The target is the sulfur carrier protein ThiS from Micrococcales: MTDREHPPTIVLNGEHHELPGATSALDLIADVTGRELQTDGTPADGGRLGIALAVDGEVIRRGAWSGFALADGHTVDIVTAVQGG

The starting design is a 76-residue minibinder: SRRALAERLAGELGPKILEMLKTKSVLRVSLEVTAALPDSDISIMREVLPLLYEKYKGDKKAALVIGIVQEAINNN

The site centers on target strand residues, including Ala52, Ala54 and Val79, bordered by loops carrying Val59, Arg61, Ala81 and Gln83, and by Arg62 in a helix. The binder meets it mainly through helix 4 (Leu64, Ile68, Glu71, Asn75), with support from helix 2 (Leu27, Leu31, Thr34) and helix 3 (Asp39). Every structure here is predicted, and every binding outcome is computed from those structures rather than measured.

## Design 1: G67R and E71A

In helix 4, Gly67 grazes target Val59, while Glu71 rests against target Ala52, Val59 and Arg61 and hydrogen-bonds to the Arg62 backbone. Carrying G67R and E71A, the binder is predicted to be far weaker than the start. No reliable pose emerges. Lost glutamate contacts, crowding by arginine, or both could be responsible.

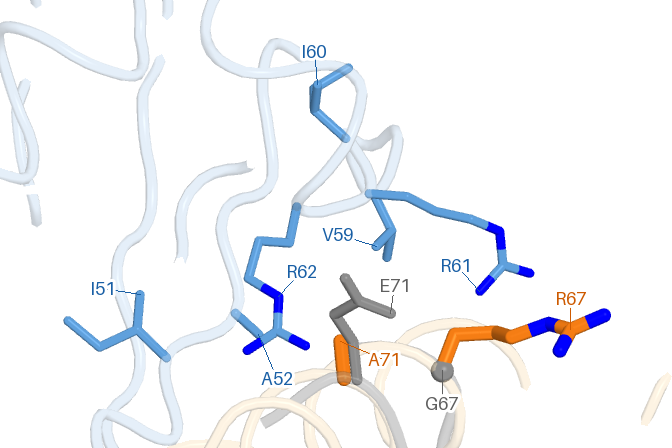
G67R and E71A near target Val59, Arg61 and Arg62, with old side chains gray, new ones orange and target residues blue. The close-ups each come from a single predicted structure, whose polar contacts are dashed; the description keeps to bonds found in a majority of the models.

## Design 2: I68V

Ile68, in helix 4, sits against target Ala54 and Val79. Here's what I68V does to this binder: it lowers predicted affinity. The binder's placement becomes uncertain. Valine is one carbon smaller and probably covers this nonpolar patch less fully.

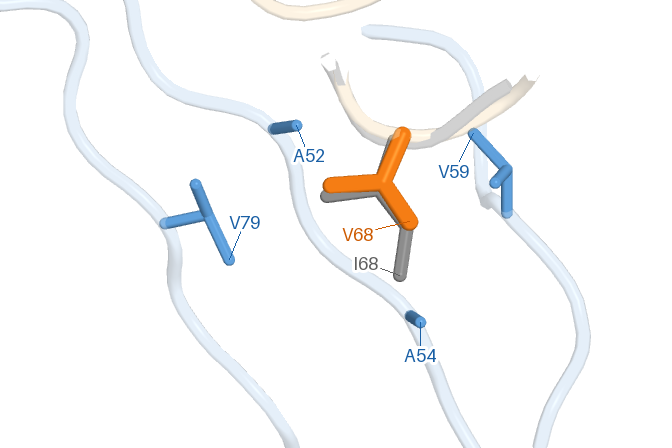
I68V beside target Ala54 and Val79.

## Design 3: D39V and I42Y

In helix 3, Asp39 hydrogen-bonds to target Gln83, and Ile42 has no consistent partner. With D39V and I42Y, predicted binding improves greatly. Val39 now packs against target Gln83, and Tyr42 reaches target Ala81. Broader packing along this loop may explain the gain, though neither change is tested alone. Both carry forward in the best design so far.

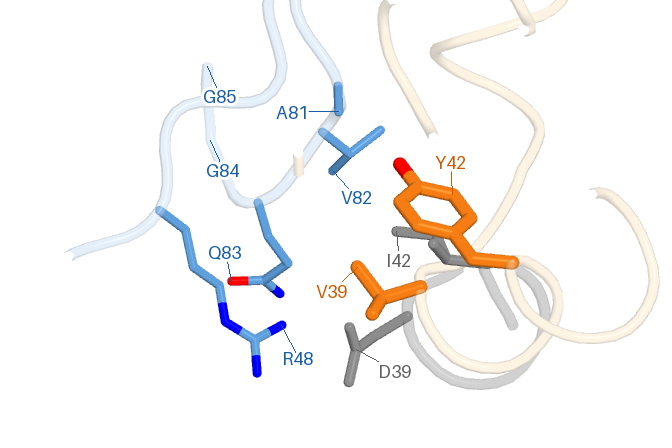
D39V and I42Y beside target Ala81 and Gln83.

## Design 4: L31D and A35M

In helix 2, Leu31 lies against target Val79, and Ala35 brushes target Val82. The way I see it, L31D with A35M is about neutral for predicted binding. Asp31 keeps only faint contact with Val79, while Met35 settles onto Val82. The effects may cancel, or both may be small. Neither change is kept.

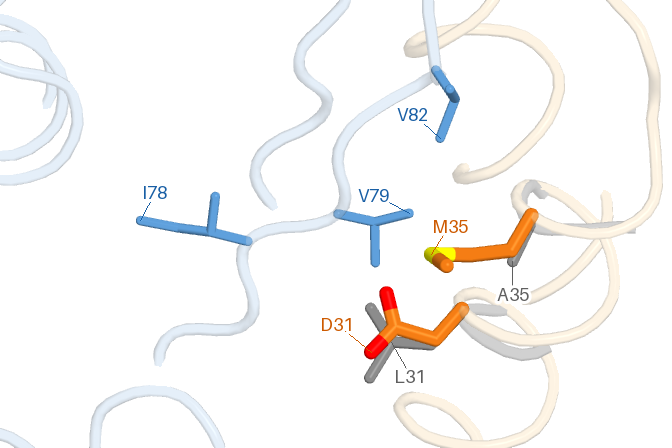
L31D and A35M beside target Val79 and Val82.

## Design 5: E71L

In the best design so far, binder Glu71 adds a salt bridge with target Arg61 to its earlier contacts. Carrying E71L, the binder is expected to be much weaker. It adopts another pose, with Leu71 just skimming Arg61. Leucine's side chain can form neither a salt bridge nor a hydrogen bond, which likely matters.

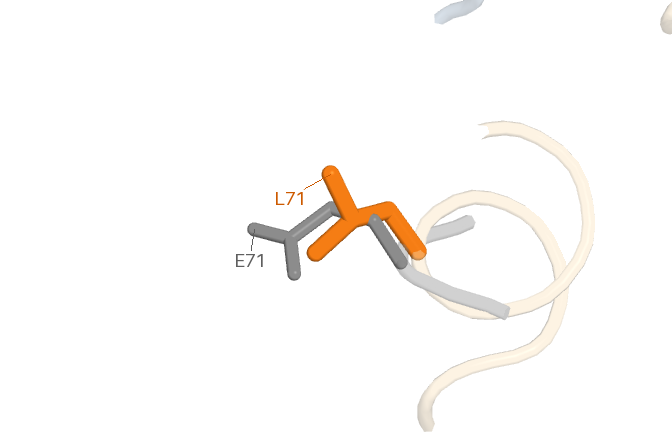
Close-up of E71L on the binder.

## Design 6: L31F and A72M

Binder Leu31 contacts target Val79, while Ala72 in helix 4 lightly touches target Gly50, Ile51, Ala52, Val79 and Ala81. Here's what L31F and A72M do: they sharply lower predicted affinity. Phe31 makes only glancing contacts, and Met72 presses against the target strands. Binder Thr34, Tyr42 and Ile68 lose their packing with target Val79, Ala81 and Ala54, respectively. Added bulk at either position may pry the surfaces apart.

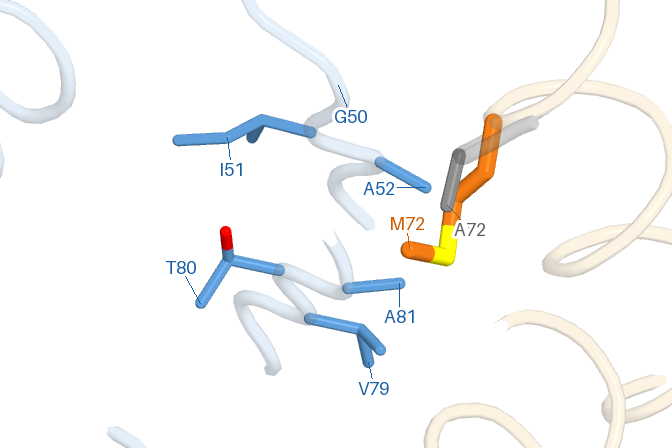
A72M among target Ile51, Ala52, Val79 and Ala81.

## Design 7: A72Y

This time the small, lightly contacting binder Ala72 changes alone. With A72Y, modelled binding weakens greatly. Tyr72 lies against target Gly50, Ile51, Thr80 and Ala81, but binder Tyr42 loses Ala81. Alanine's light contacts probably mark a tight space with little room for a ring.

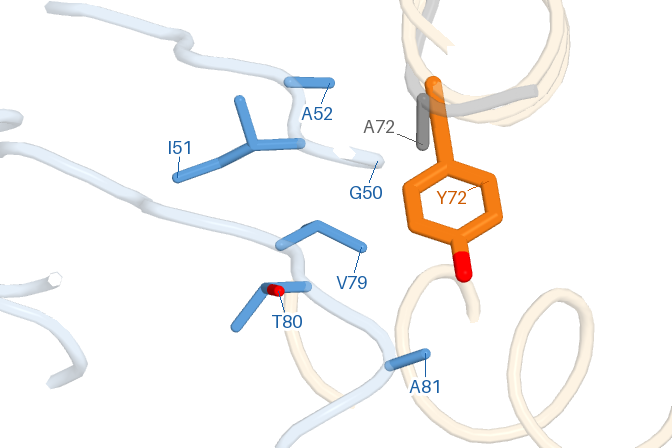
A72Y among target Gly50, Ile51, Thr80 and Ala81.

## Design 8: I68F

Binder Ile68, which covers target Ala54 and Val79, becomes aromatic. As I read the prediction, I68F is a large loss for binding. There is no dependable pose to inspect. Since smaller valine also fares poorly, this patch seems to select for shape as well as hydrophobicity.

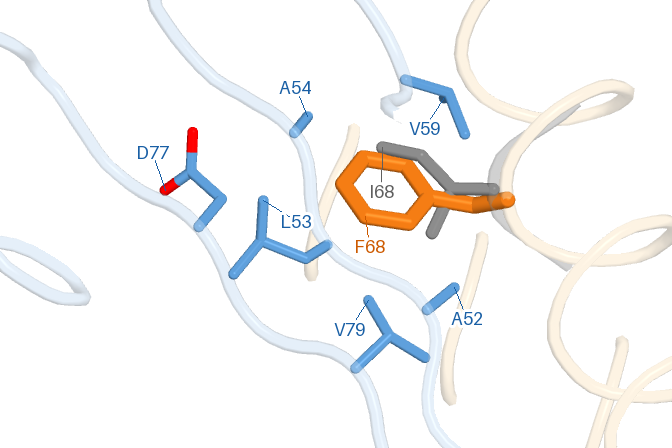
I68F near target Ala54, Val59 and Val79.

## Design 9: I68V

Valine again replaces Ile68 over target Ala54 and Val79, now in a binder with Val39 and Tyr42. Carrying I68V, this binder is predicted to be far weaker than the best design so far. Its placement is again uncertain, suggesting that the helix 3 contacts cannot make up for poorer central packing.

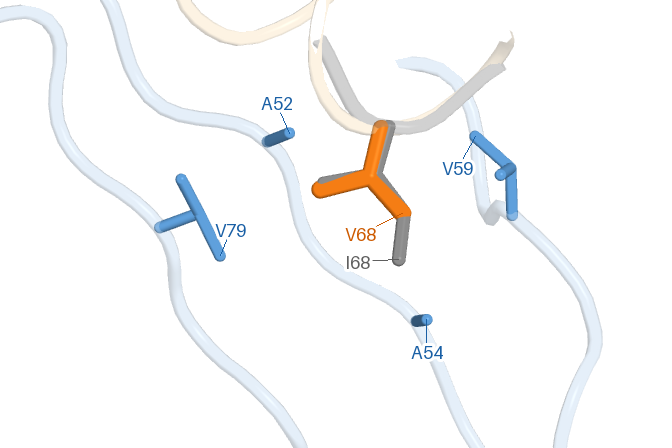
I68V near target Ala52, Ala54 and Val79.

## Design 10: L64E and A72Y

In helix 4, Leu64 rests on target Gly57, and Ala72 skims the target strands. Here's what L64E and A72Y do: they cut computed affinity steeply. The binder shifts, leaving Glu64 without a steady partner and Tyr72 against target Val59 and Arg61. A72Y is already costly alone, so the share due to L64E is unclear.

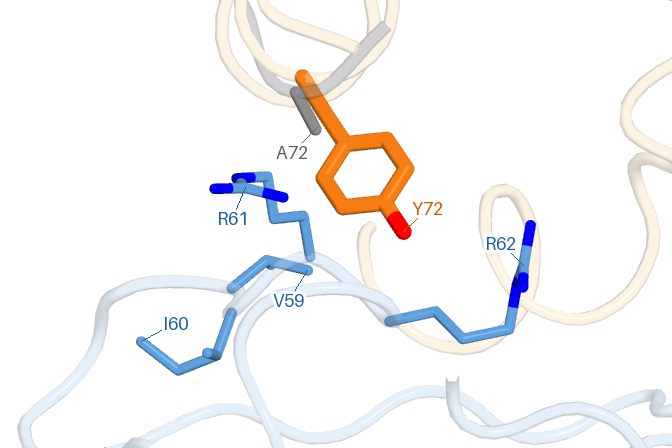
A72Y with target Val59 and Arg61.

## Design 11: L27R and N75E

Leu27 in helix 2 contacts target Asn13 and Asp77. Asn75 in helix 4 lies against target Gly50 and Arg62, hydrogen-bonding to the target's Ile51 backbone and, through its own backbone, to Arg62. With L27R and N75E, predicted binding weakens severely. No trustworthy pose results. Either new charge could disturb the fit, and their effects cannot be separated.

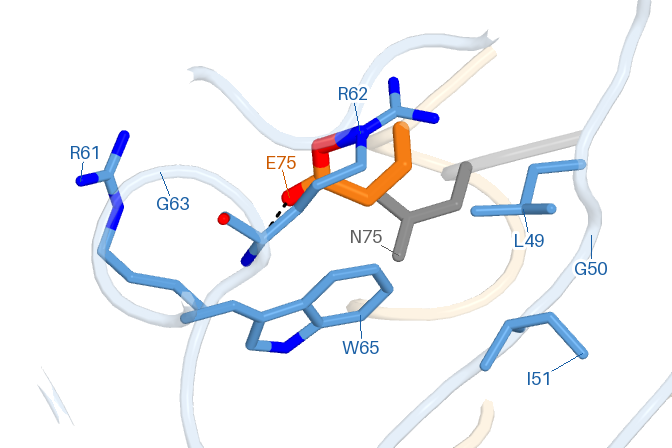
N75E near target Gly50, Ile51 and Arg62.

## Design 12: E71D and A72Y

Binder Glu71 bonds to target Arg61 and Arg62, while its neighbor Ala72 grazes the strands. The way I see it, E71D with A72Y is a major predicted loss for binding. In an altered pose, Asp71 has no lasting contact, and Tyr72 meets target Val59 and Arg61. Aspartate keeps the charge but may lack the reach, although tyrosine alone could explain the result.

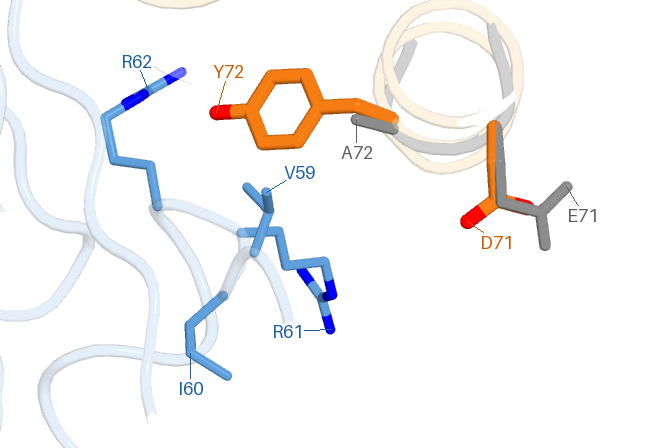
E71D and A72Y with target Val59, Arg61 and Arg62.

## Design 13: L64Q

Binder Leu64, which lies on target Gly57, now changes alone. Carrying L64Q, the binder is expected to be weaker than the best design so far. The pose moves, and Gln64 finds no regular partner. Glycine leaves its backbone exposed, and nonpolar leucine probably covers that surface better than a polar side chain does.

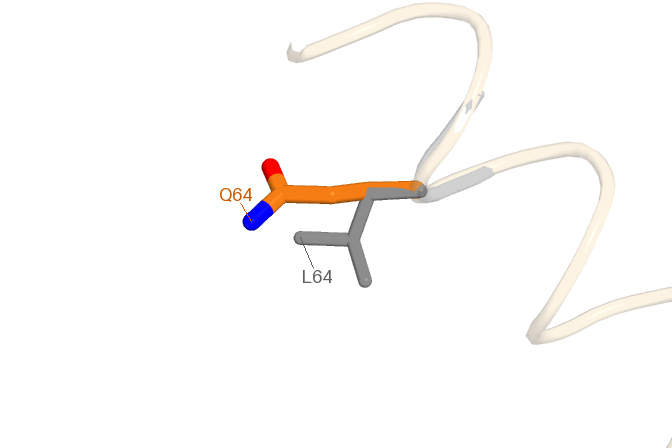
Close-up of L64Q on the binder.

## Design 14: L31Q

The same substitution comes to binder Leu31, which leans on target Val79. Here's what L31Q does to this binder: it raises predicted affinity. Gln31 only brushes target Asn13, Ile78 and Val79, so the contacts do not readily explain the gain. A neutral polar group may suit this partly polar spot. L31Q joins D39V and I42Y in the best design so far.

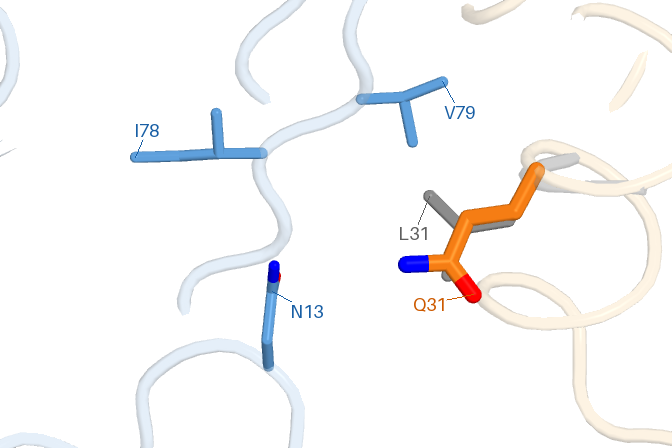
L31Q beside target Asn13, Ile78 and Val79.

## Design 15: A72P

Binder Ala72 still sits lightly against target residues including Ala52 and Val79. With A72P, computed binding weakens drastically. The binder cannot be placed with confidence. Proline lacks the backbone amide hydrogen that a helix uses for bonding, so it may distort helix 4.

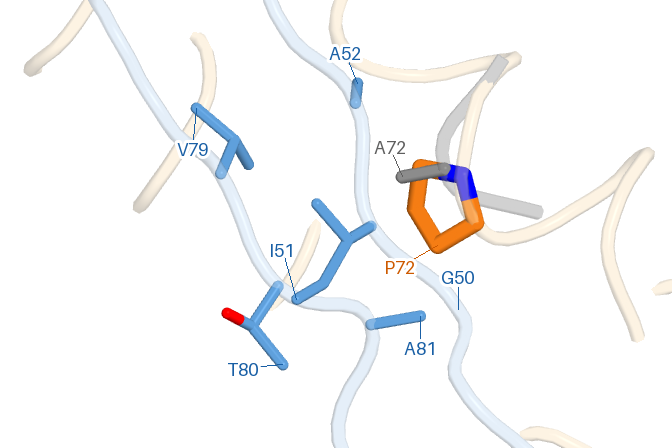
A72P near target Ile51, Ala52 and Val79.

## Design 16: A35D

Ala35 in helix 2 just reaches target Val82. To my eye, A35D is essentially a non-event for predicted binding. Asp35 grazes target Thr80 and Val82. Binder Gln31 gains a hydrogen bond to the Thr80 backbone, while binder Thr34 loses its packing with target Val79, perhaps an even trade. The change is not kept.

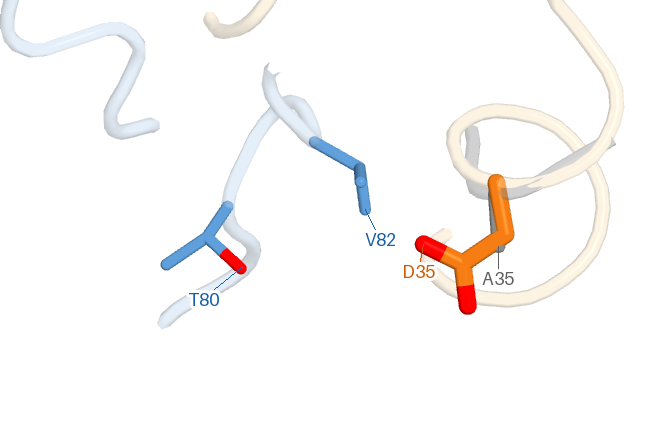
A35D beside target Thr80 and Val82.

## Design 17: N75Q

Binder Asn75 hydrogen-bonds with target Ile51 and Arg62. Carrying N75Q, the binder is predicted to be much weaker. No convincing pose appears. Glutamine offers the same amide one carbon farther out, which may spoil the geometry of the bond to the Ile51 backbone.

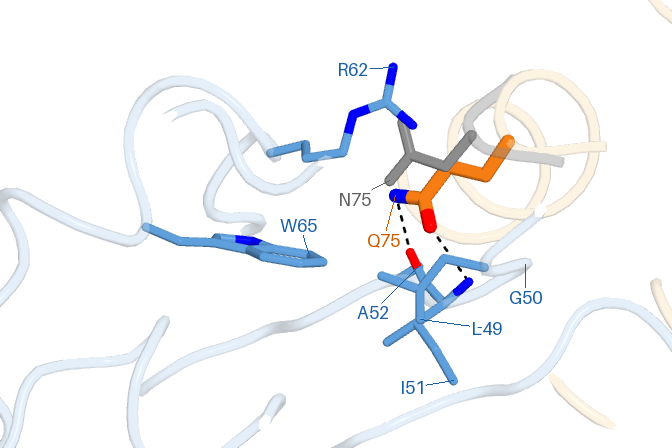
N75Q near target Gly50, Ile51 and Arg62.

## Design 18: E71N

Binder Glu71 pairs with target Arg61 and bonds to the Arg62 backbone. Here's what E71N does: it greatly lowers modelled affinity. The pose is unresolved. Asparagine is both shorter and uncharged, so it probably cannot maintain these interactions.

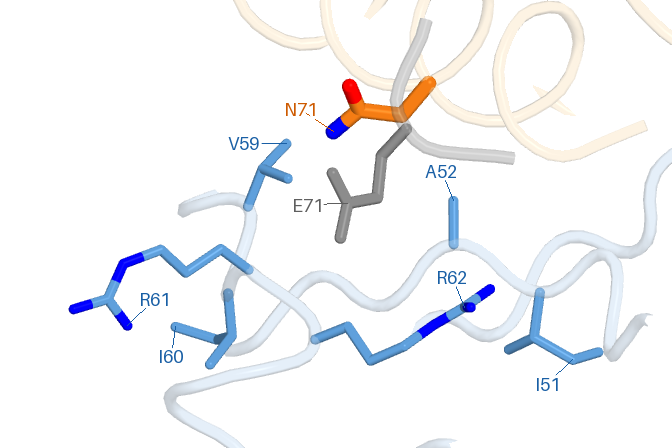
E71N near target Val59, Arg61 and Arg62.

## Design 19: E71Q and N76H

Binder Glu71 contacts target Ala52, Val59, Arg61 and Arg62. The binder's terminal Asn76 rests on target Gly50 and hydrogen-bonds through its backbone to target Arg48. With E71Q and N76H, predicted binding weakens sharply. His76 keeps those contacts and adds packing against target Arg48 and Val82. Gln71 retains Ala52 and Val59 but loses the salt bridge and hydrogen bond. That loss is the likelier cause, though neither change is isolated.

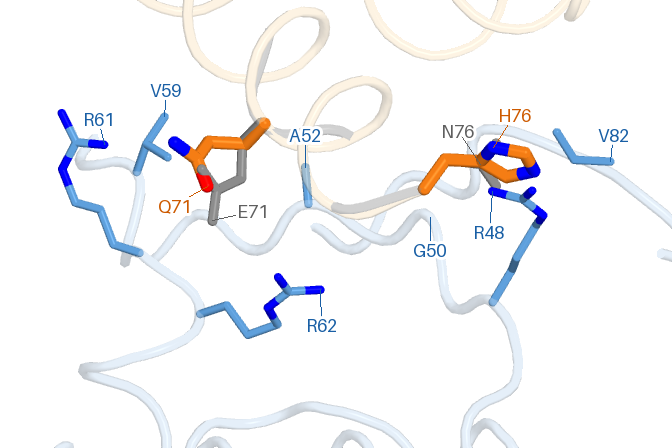
E71Q and N76H with target Arg48, Val59, Arg61 and Val82.

## The best design and what ThiS wants

The best overall is design 14, carrying D39V, I42Y and L31Q: SRRALAERLAGELGPKILEMLKTKSVLRVSQEVTAALPVSDYSIMREVLPLLYEKYKGDKKAALVIGIVQEAINNN

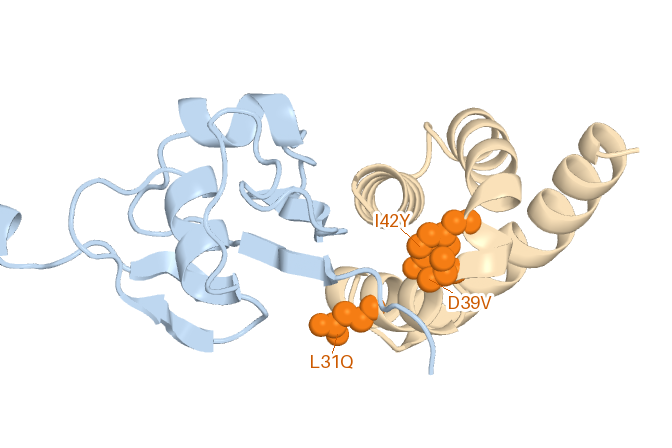
The whole final complex, with the target pale blue, the binder pale orange and side chains that differ from the start as orange spheres.

This design has a confidently modelled interface and is predicted to bind far better than the start.

The predictions favor a closely fitted helix 4. Binder position 71 wants glutamate, apparently for the charge and reach to engage target Arg61 and the Arg62 backbone. Position 68 wants isoleucine over target Ala54 and Val79, position 75 asparagine at the target's Ile51 backbone, and position 64 leucine on target Gly57. Position 72 does best as a small, helix-friendly alanine.

Around that core, the predictions favor binder Val39 and Tyr42 together against target Gln83 and Ala81, and glutamine at binder position 31. Binder Leu27 and Thr34 supply further packing, while position 35 appears tolerant.

They disfavor bulk or proline at binder position 72, a polar residue at 64, and loss of the glutamate at 71. Even close substitutes, such as valine at 68 or glutamine at 75, are predicted to cost binding, so side chains here should match the site in length and shape as well as chemistry.